The starting design is a 69-residue minibinder modelled against a bacterial phosphoribosylglycinamide formyltransferase, an enzyme of purine biosynthesis. All structures and binding effects described here are calculated, and none has been measured.

Target sequence: MRLGFLASYNGSSMRAIVHACNQGMLDAVPMVVISNRSGSSALSFAESCGLRTEIIHQTRYAPYASEDEAICATLKEAEVDVVVLSGYMRKLGQHTLLAYRDCILNVHPALLPKYGGKGMYGLHVHEAVIAAGETETGATIHLVDEEYDHGRILAQRALSVQPGDTPETLAERVKALEATLFVEVLQAWSRARDGGANGSSNGSSNGNTPRLQ

Starting binder sequence: MNFFQINFKEIDPDPDFYLVLHYPRPPKLPDGSEIWEVIAKHKKKNIWRFYRVRVKNGKILEAELTKEE

In silico complex, binder last:
């Protein structure tokens, strides 16, 4: 399973996933890390791991070349199977969305459908959760489509809001949960994809199971 | 919206397993039900369970453990 990452800042989920691949805990290969920011720590991390990096923002190559077309071409050239958004703050365009339909995953730091949609990112999510007096929050892995956080929900995991939590303390615990959940989802995804090149389980449905597309 | 959530305890009451991933397999069956793939993991051991689950109107009609690895 070949992974492509898009990250705007730290890429915390990307780092956890790359680490899991390097430790042999996830049967996947990181192929490329794309950022819209030249100074992002996600790119510095990827370079330190010997990964291919690309900076794609604005139409820097030609007036009519779109950011979307550049992202899509980069992912295709790297032979990416599954796209992972790790704190990527730009909207994906139609070329990428169509080319990678049902193969683009994002994590949201809440139990969707609650606390999703426009303006619900970063600390704003945790501020809203605490202000509402919620006793639980969590993380959601979903497919990406044309609308913010409206793609099909694939996985969720809850954690408790602790007495005395601030948006910052809650955000740290949720960020750790996001990383764990994303690695586990990709482990399950890889196993559901017929066990990859090594010929995994010979269970009754394994060789005949349709792939996630 | 694609906000359907499966109640995993109805599929497998074993408290040592937890839901990791679920997704539908199109197309719908003639009676309007859907087949869902469900994958769970053991809390402490590296054991994975795979289920085929038939769902209609947000309710589980049938569930079958198809594989454990």
């Amino acid at each position: 399973m070949r992974l492509g990452f898009l990250a705007s800042y730290n890429g915390s989920s990307m780092r956890a996933i790359v680490h899991a691949c390097n430790q042999g805990m996830l049967d996947a290969v990181p192929m490329v890390v794309i950022s819209n920011r030249s100074g992002s720590s996600a790119l510095s991390f990827a370079e330190s791991c010997g990964l291919r990096t690309e900076i794609i923002h604005q139409t820097r190559y030609a007036p009519y070349a779109s950011e979307d077309e550049a992202i899509c071409a980069t992912l295709k050239e790297a032979e990416v199977d599954v796209v992972v958004l790790s704190g990527y703050m730009r909207k994906l365009g139609q070329h990428t969305l169509l080319a990678y339909r049902d193969c683009i995953l994002n994590v949201h730091p809440a139990l969707l459908p609650k606390y999703g949609g426009k303006g619900m990112y970063g600390l704003h999510v945790h501020e809203a959760v605490i202000a509402a007096g919620e006793t639980e929050t969590g993380a959601t892995i979903h497919l990406v489509d044309e609308e913010y956080d409206h793609g099909r929900i694939l996985a969720q995991r809850a954690l408790s809001v602790q007495p005395g939590d601030t948006p910052e303390t809650l955000a740290e615990r949720v960020k750790a949960l996001e990383a764990t959940l994303f690695v586990e989802v990709l482990q399950a995804w890889s196993r559901a994809r017929d066990g990859g090149a090594n010929g995994s389980s010979n269970g009754s449905s394994n060789g005949n199971t349709p792939r996630l597309q | 919206m694609n906000f359907f959530q499966i109640n995993f305890k109805e599929i497998d009451p074993d408290p040592d397993f937890y839901l990791v991933l679920h997704y539908p397999r199109p197309p719908k069956l003639p009676d309007g039900s859907e087949i869902w793939e469900v994958i769970a993991k053991h809390k402490k051991k590296n054991i994975w369970r795979f289920y085929r689950v038939r769902v209609k109107n947000g309710k589980i009609l049938e569930a079958e453990l198809t594989k454990e690895e």

The binder lays its first strand along a target strand, with backbone hydrogen bonds from binder L19 to target R157 and from binder H22 to target L154. Beside this pairing, binder Y18, V20, L21, I39, W48 and F50 cover a target helix running through E184, V185, Q187, A188 and R191, and binder E69 forms a salt bridge with that arginine. The binder's N-terminus and first helix add contacts, including a hydrogen bond from Q5 to target Q156. This design is the first reference, and each mutant is built on and compared with the best design so far.

## Position 67, lysine to asparagine

K67N leaves predicted binding unchanged. Neither side chain makes a lasting contact with the target from this site on the binder's fourth strand, so the lost positive charge appears to matter little.

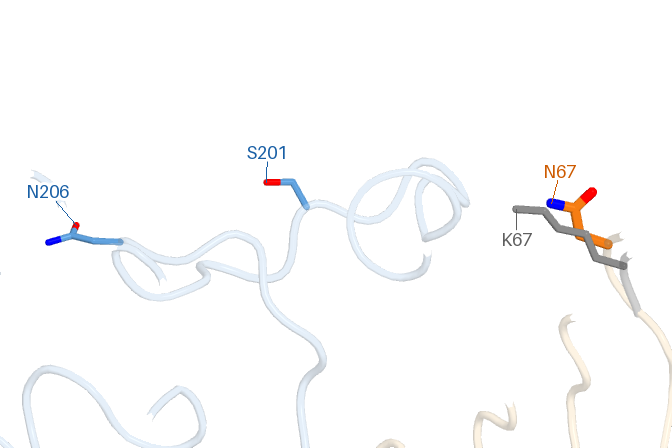
K67N near target S201 and N206, with the old side chain in gray, the new one in orange and target residues in blue. Here and below, any dashes link polar atoms that lie close in one sampled model; the text goes by what most predictions agree on, which may be fewer bonds.

## Position 2, asparagine to phenylalanine

N2F is predicted to be tolerated, without benefit. The asparagine in the binder's N-terminal loop has no regular partner on the target, and the aromatic ring finds no surface to settle against either.

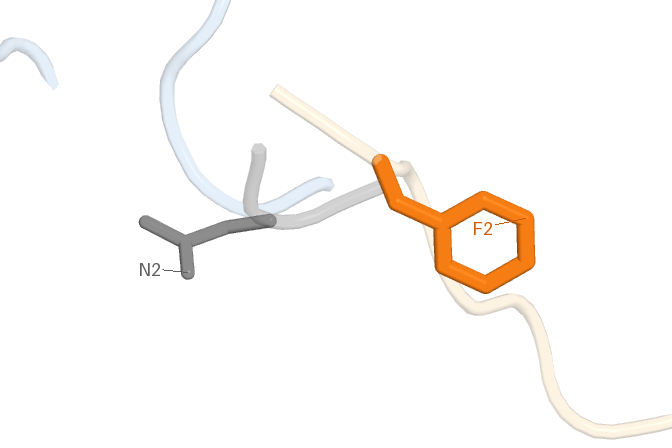
N2F, with the old binder overlaid on the new pose and no target residue near enough to draw.

## Position 20, valine to alanine

V20A is predicted to destabilize the complex. From the binder's first strand, valine rests against target E184 and V185, whereas alanine only grazes these and the nearby A155 and A188. The binder repositions, and its Y18 loses both its packing and its hydrogen bond with E184, although binder K41 now leans on that glutamate. The two missing methyl groups probably help seat the strand against the helix.

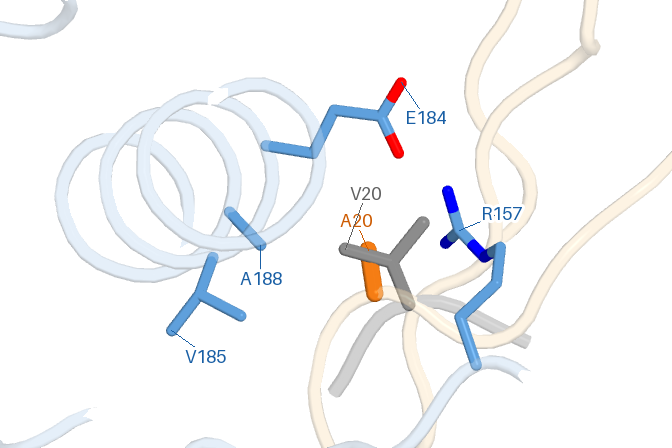
V20A with target R157, E184, V185 and A188.

## Position 41, lysine to arginine

With K41R, predicted binding stays about the same. The lysine on the binder's second strand just brushes target E184 and Q187, while arginine forms a salt bridge with the first and a hydrogen bond with the second. These bonds may barely repay the cost of taking polar groups out of water, and the reference keeps lysine.

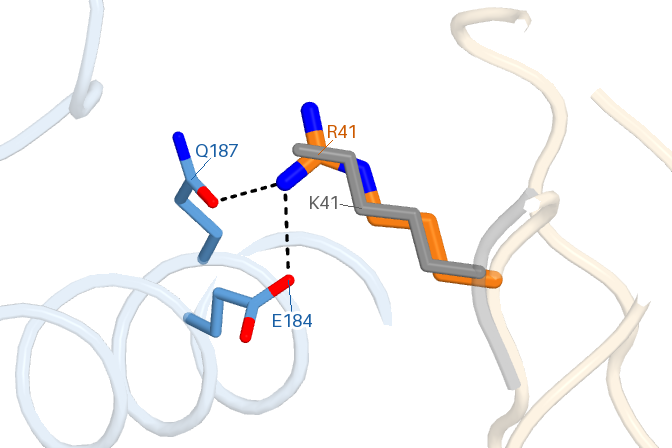
K41R with target E184 and Q187.

## Position 20, valine to isoleucine

The V20I mutant is a poorer predicted binder. Isoleucine still meets target E184, but it touches A188 in place of V185. Since both a smaller and a larger side chain do worse, the site seems to select for a close fit, which extra hydrophobic bulk cannot replace.

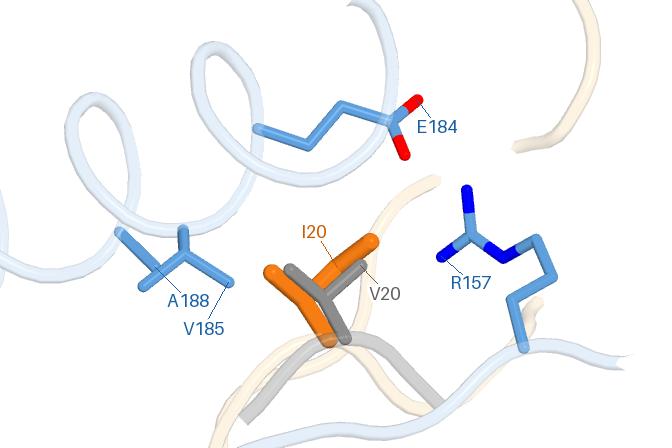
V20I with target R157, E184, V185 and A188.

## Position 66, threonine to serine

T66S is predicted to be neutral. It removes a methyl group from the binder's fourth strand, where neither residue engages the target consistently.

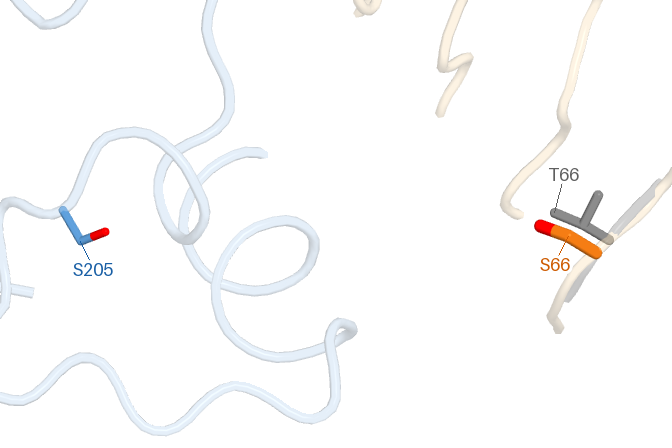
T66S near target S205.

## Position 48, tryptophan to phenylalanine

W48F reduces predicted binding. On the binder's third strand, phenylalanine reaches the same target residues as tryptophan: Q187, A188 and R191. Elsewhere, binder K41 gains a hydrogen bond to Q187, and binder F3 comes away from target P113. The local contacts alone do not explain the loss, but a single ring plausibly covers this stretch of helix less fully than the broad indole.

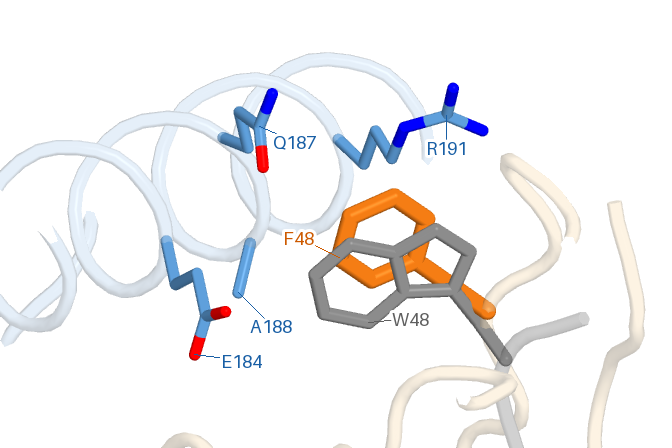
W48F with target E184, Q187, A188 and R191.

## Position 48, tryptophan to tyrosine

W48Y is predicted to be severely damaging. Tyrosine holds on to target R191 but gives up Q187 and A188. It shares phenylalanine's smaller ring, and its hydroxyl may also be hard to accommodate against the helix, which would explain the larger penalty. Tryptophan stays.

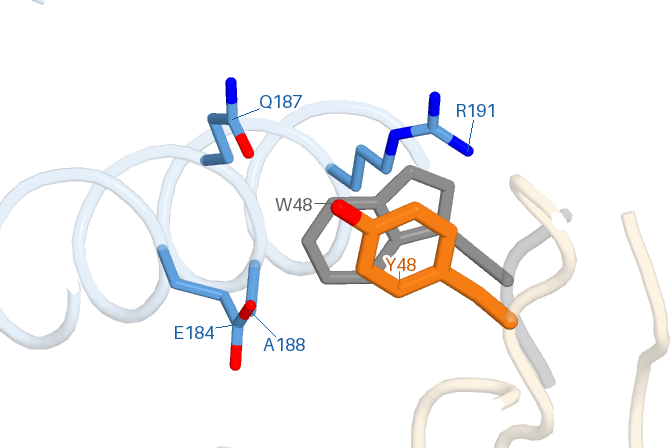
W48Y with target E184, Q187, A188 and R191.

## Position 22, histidine to tyrosine

H22Y is predicted to stabilize the complex. This residue on the binder's first strand keeps its main-chain hydrogen bond and packing with target L154, and tyrosine extends the contact to A155. The larger ring probably covers more of the target strand while leaving the pairing intact. This mutant becomes the reference.

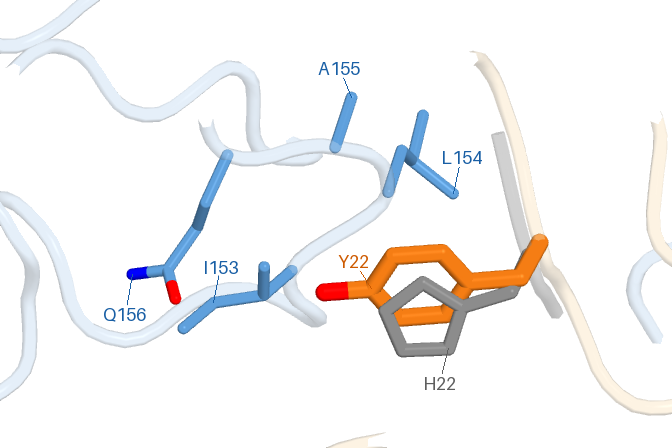
H22Y with target I153, L154, A155 and Q156.

## Position 19, leucine to proline

L19P is predicted to be tolerated. Leucine's backbone hydrogen bond to target R157 disappears, and proline, which lacks an amide hydrogen and pairs poorly in strands, makes only a glancing contact there. The binder settles differently: its Y22 stops packing against target L154 and A155, while its F4 picks up I153 and A155 and its Y23 picks up L154. These gains may offset the losses, so the tie need not mean the hydrogen bond is worthless. Leucine is retained.

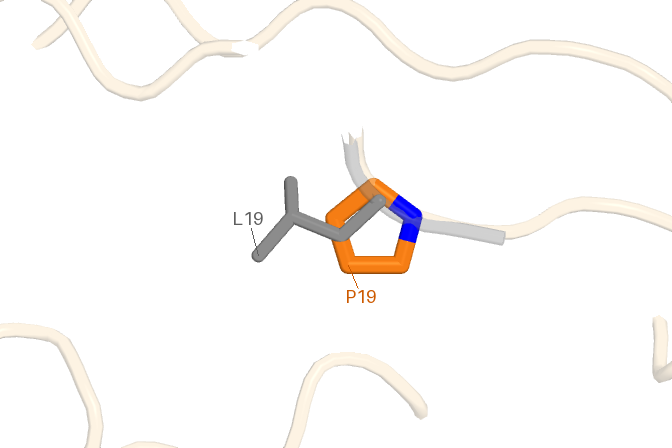
L19P, with no target residue near enough to draw.

## Position 1, methionine to histidine

Predicted binding is essentially unchanged by M1H. The binder's terminal methionine lies against target H150 and G151, and histidine keeps no persistent contact. Such packing at a chain end apparently contributes little, and the mutation is not kept.

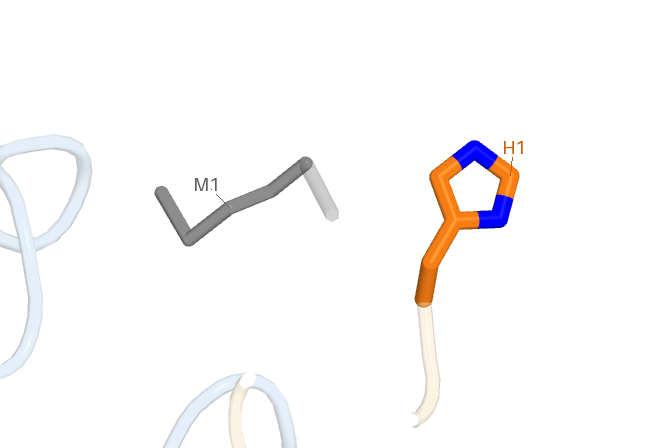
M1H, with the old binder overlaid on the new pose and no target residue near enough to draw.

## Position 50, phenylalanine to tyrosine

F50Y gives a poorer predicted binder. From the binder's third strand, phenylalanine touches target R191 and A192, but tyrosine touches only R191. Binder V20 also loses target V185 and binder Y22 loses A155, while binder M1 gains P113. The added hydroxyl likely suits the nonpolar patch at A192 poorly, and accommodating it may loosen the first strand's packing.

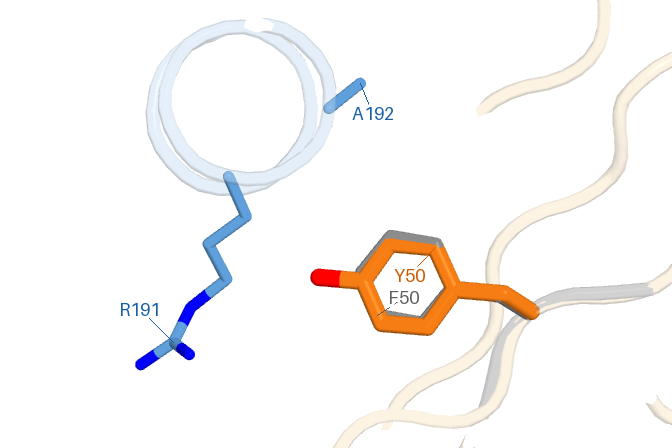
F50Y with target R191 and A192.

## Position 2, asparagine to aspartate

N2D makes no appreciable difference to predicted binding. Aspartate forms a salt bridge with target R152, where asparagine had no stable partner. An ion pair between two loops may be too mobile and hydrated to add much, and the reference keeps asparagine.

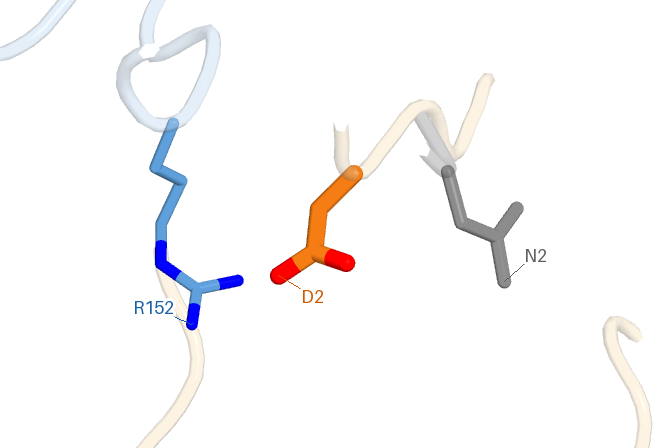
N2D with target R152.

## Position 6, isoleucine to lysine

I6K improves predicted binding. Neither residue at this site in the binder's first helix stays in contact with the target, so the effect looks indirect. Binder N2 gains a backbone hydrogen bond to target Q156, and binder Q5 now lies against Q156 and hydrogen-bonds to its main chain. Replacing a β-branched hydrophobic residue with a helix-friendly, charged one may help this segment adopt a better position. I6K joins H22Y in the reference.

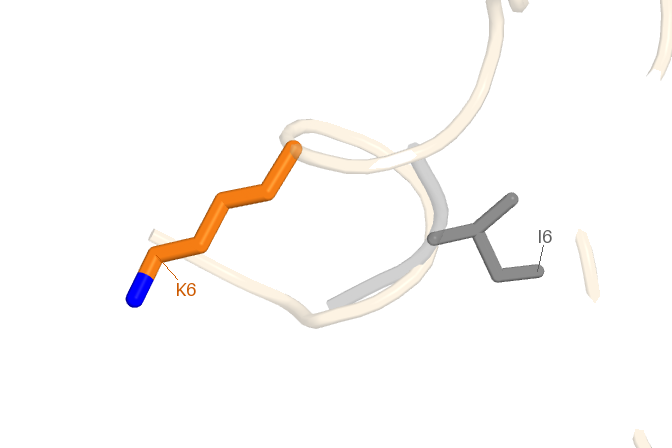
I6K, with the old binder overlaid on the new pose and no target residue near enough to draw.

## Position 24, proline to phenylalanine

The P24F mutant is an equivalent predicted binder. At the end of the binder's first strand, both residues touch target R152 and Q213. The larger ring finds no new partner among these polar loop residues, and proline remains.

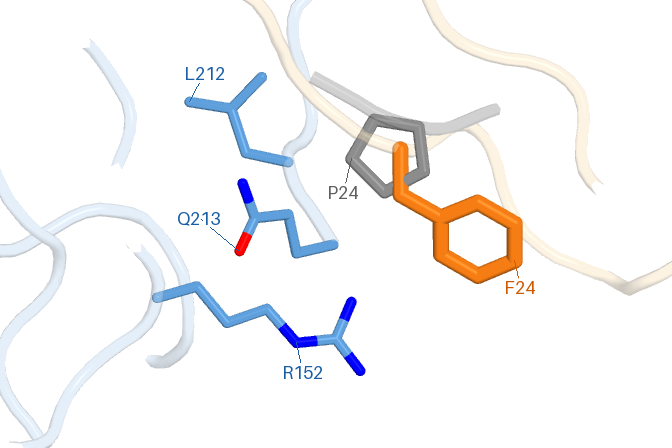
P24F with target R152, L212 and Q213.

## Position 5, glutamine to asparagine

Q5N is predicted to be advantageous. Asparagine preserves the hydrogen bond from the binder's first helix to the main chain of target Q156, though it loses glutamine's packing against that residue. The contacts offer no clear reason for the gain; perhaps the shorter side chain makes the same bond with less flexibility to surrender. Q5N is carried into the reference.

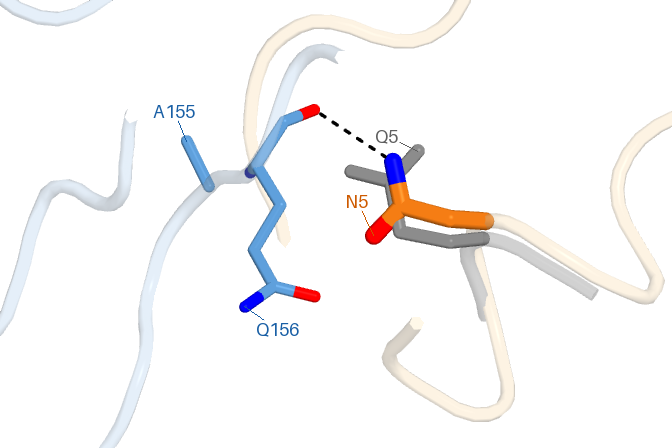
Q5N with target A155 and Q156.

## Position 23, tyrosine to phenylalanine

Y23F leaves predicted binding about where it was. Tyrosine on the binder's first strand rests against target L212 and hydrogen-bonds to the backbone of Q213. Phenylalanine keeps L212, drops the bond and adds contact with A192, in what looks like an even trade. The reference keeps tyrosine.

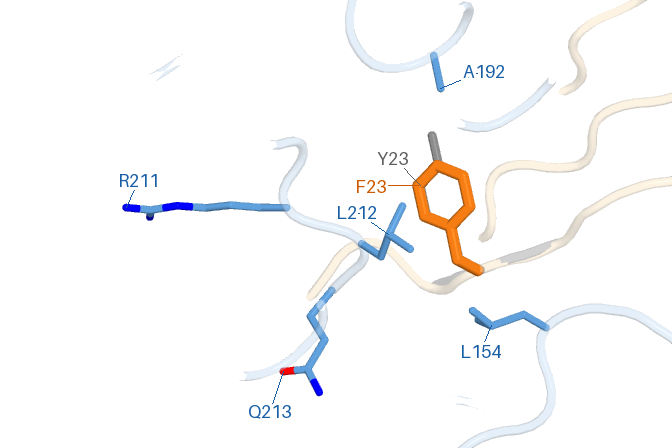
Y23F with target L154, A192, R211, L212 and Q213.

## The resulting design

The best design is Q5N+I6K+H22Y, a much better predicted binder than the starting design, with a confidently modelled interface.

Final binder sequence: MNFFNKNFKEIDPDPDFYLVLYYPRPPKLPDGSEIWEVIAKHKKKNIWRFYRVRVKNGKILEAELTKEE

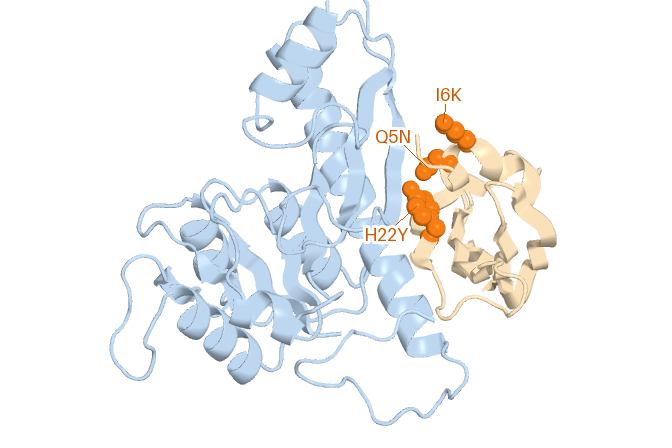
The final complex, with the target in pale blue, the binder in pale orange and the side chains changed by Q5N+I6K+H22Y as orange spheres.

The predictions favor a binder that pairs with the target strand at L154 and R157 while covering the helix from E184 to A192 with closely fitting hydrophobic side chains. On the binder, that means valine at 20, tryptophan at 48 and phenylalanine at 50, supported by Y18, L21, I39 and the E69 salt bridge, none of which was varied. Tyrosine is preferred to histidine at 22, where it spans target I153 to A155 in the final model. In the first helix, the models favor a short amide at 5 to bond with the target Q156 backbone, and lysine over isoleucine at 6.

The changes to avoid, by these predictions, are shrinking or enlarging binder V20, reducing W48 to a single ring, and placing tyrosine at 50 or especially 48. New salt bridges from binder positions 2 and 41 bring no computed benefit, and neither does added aromatic bulk at 2 or 24.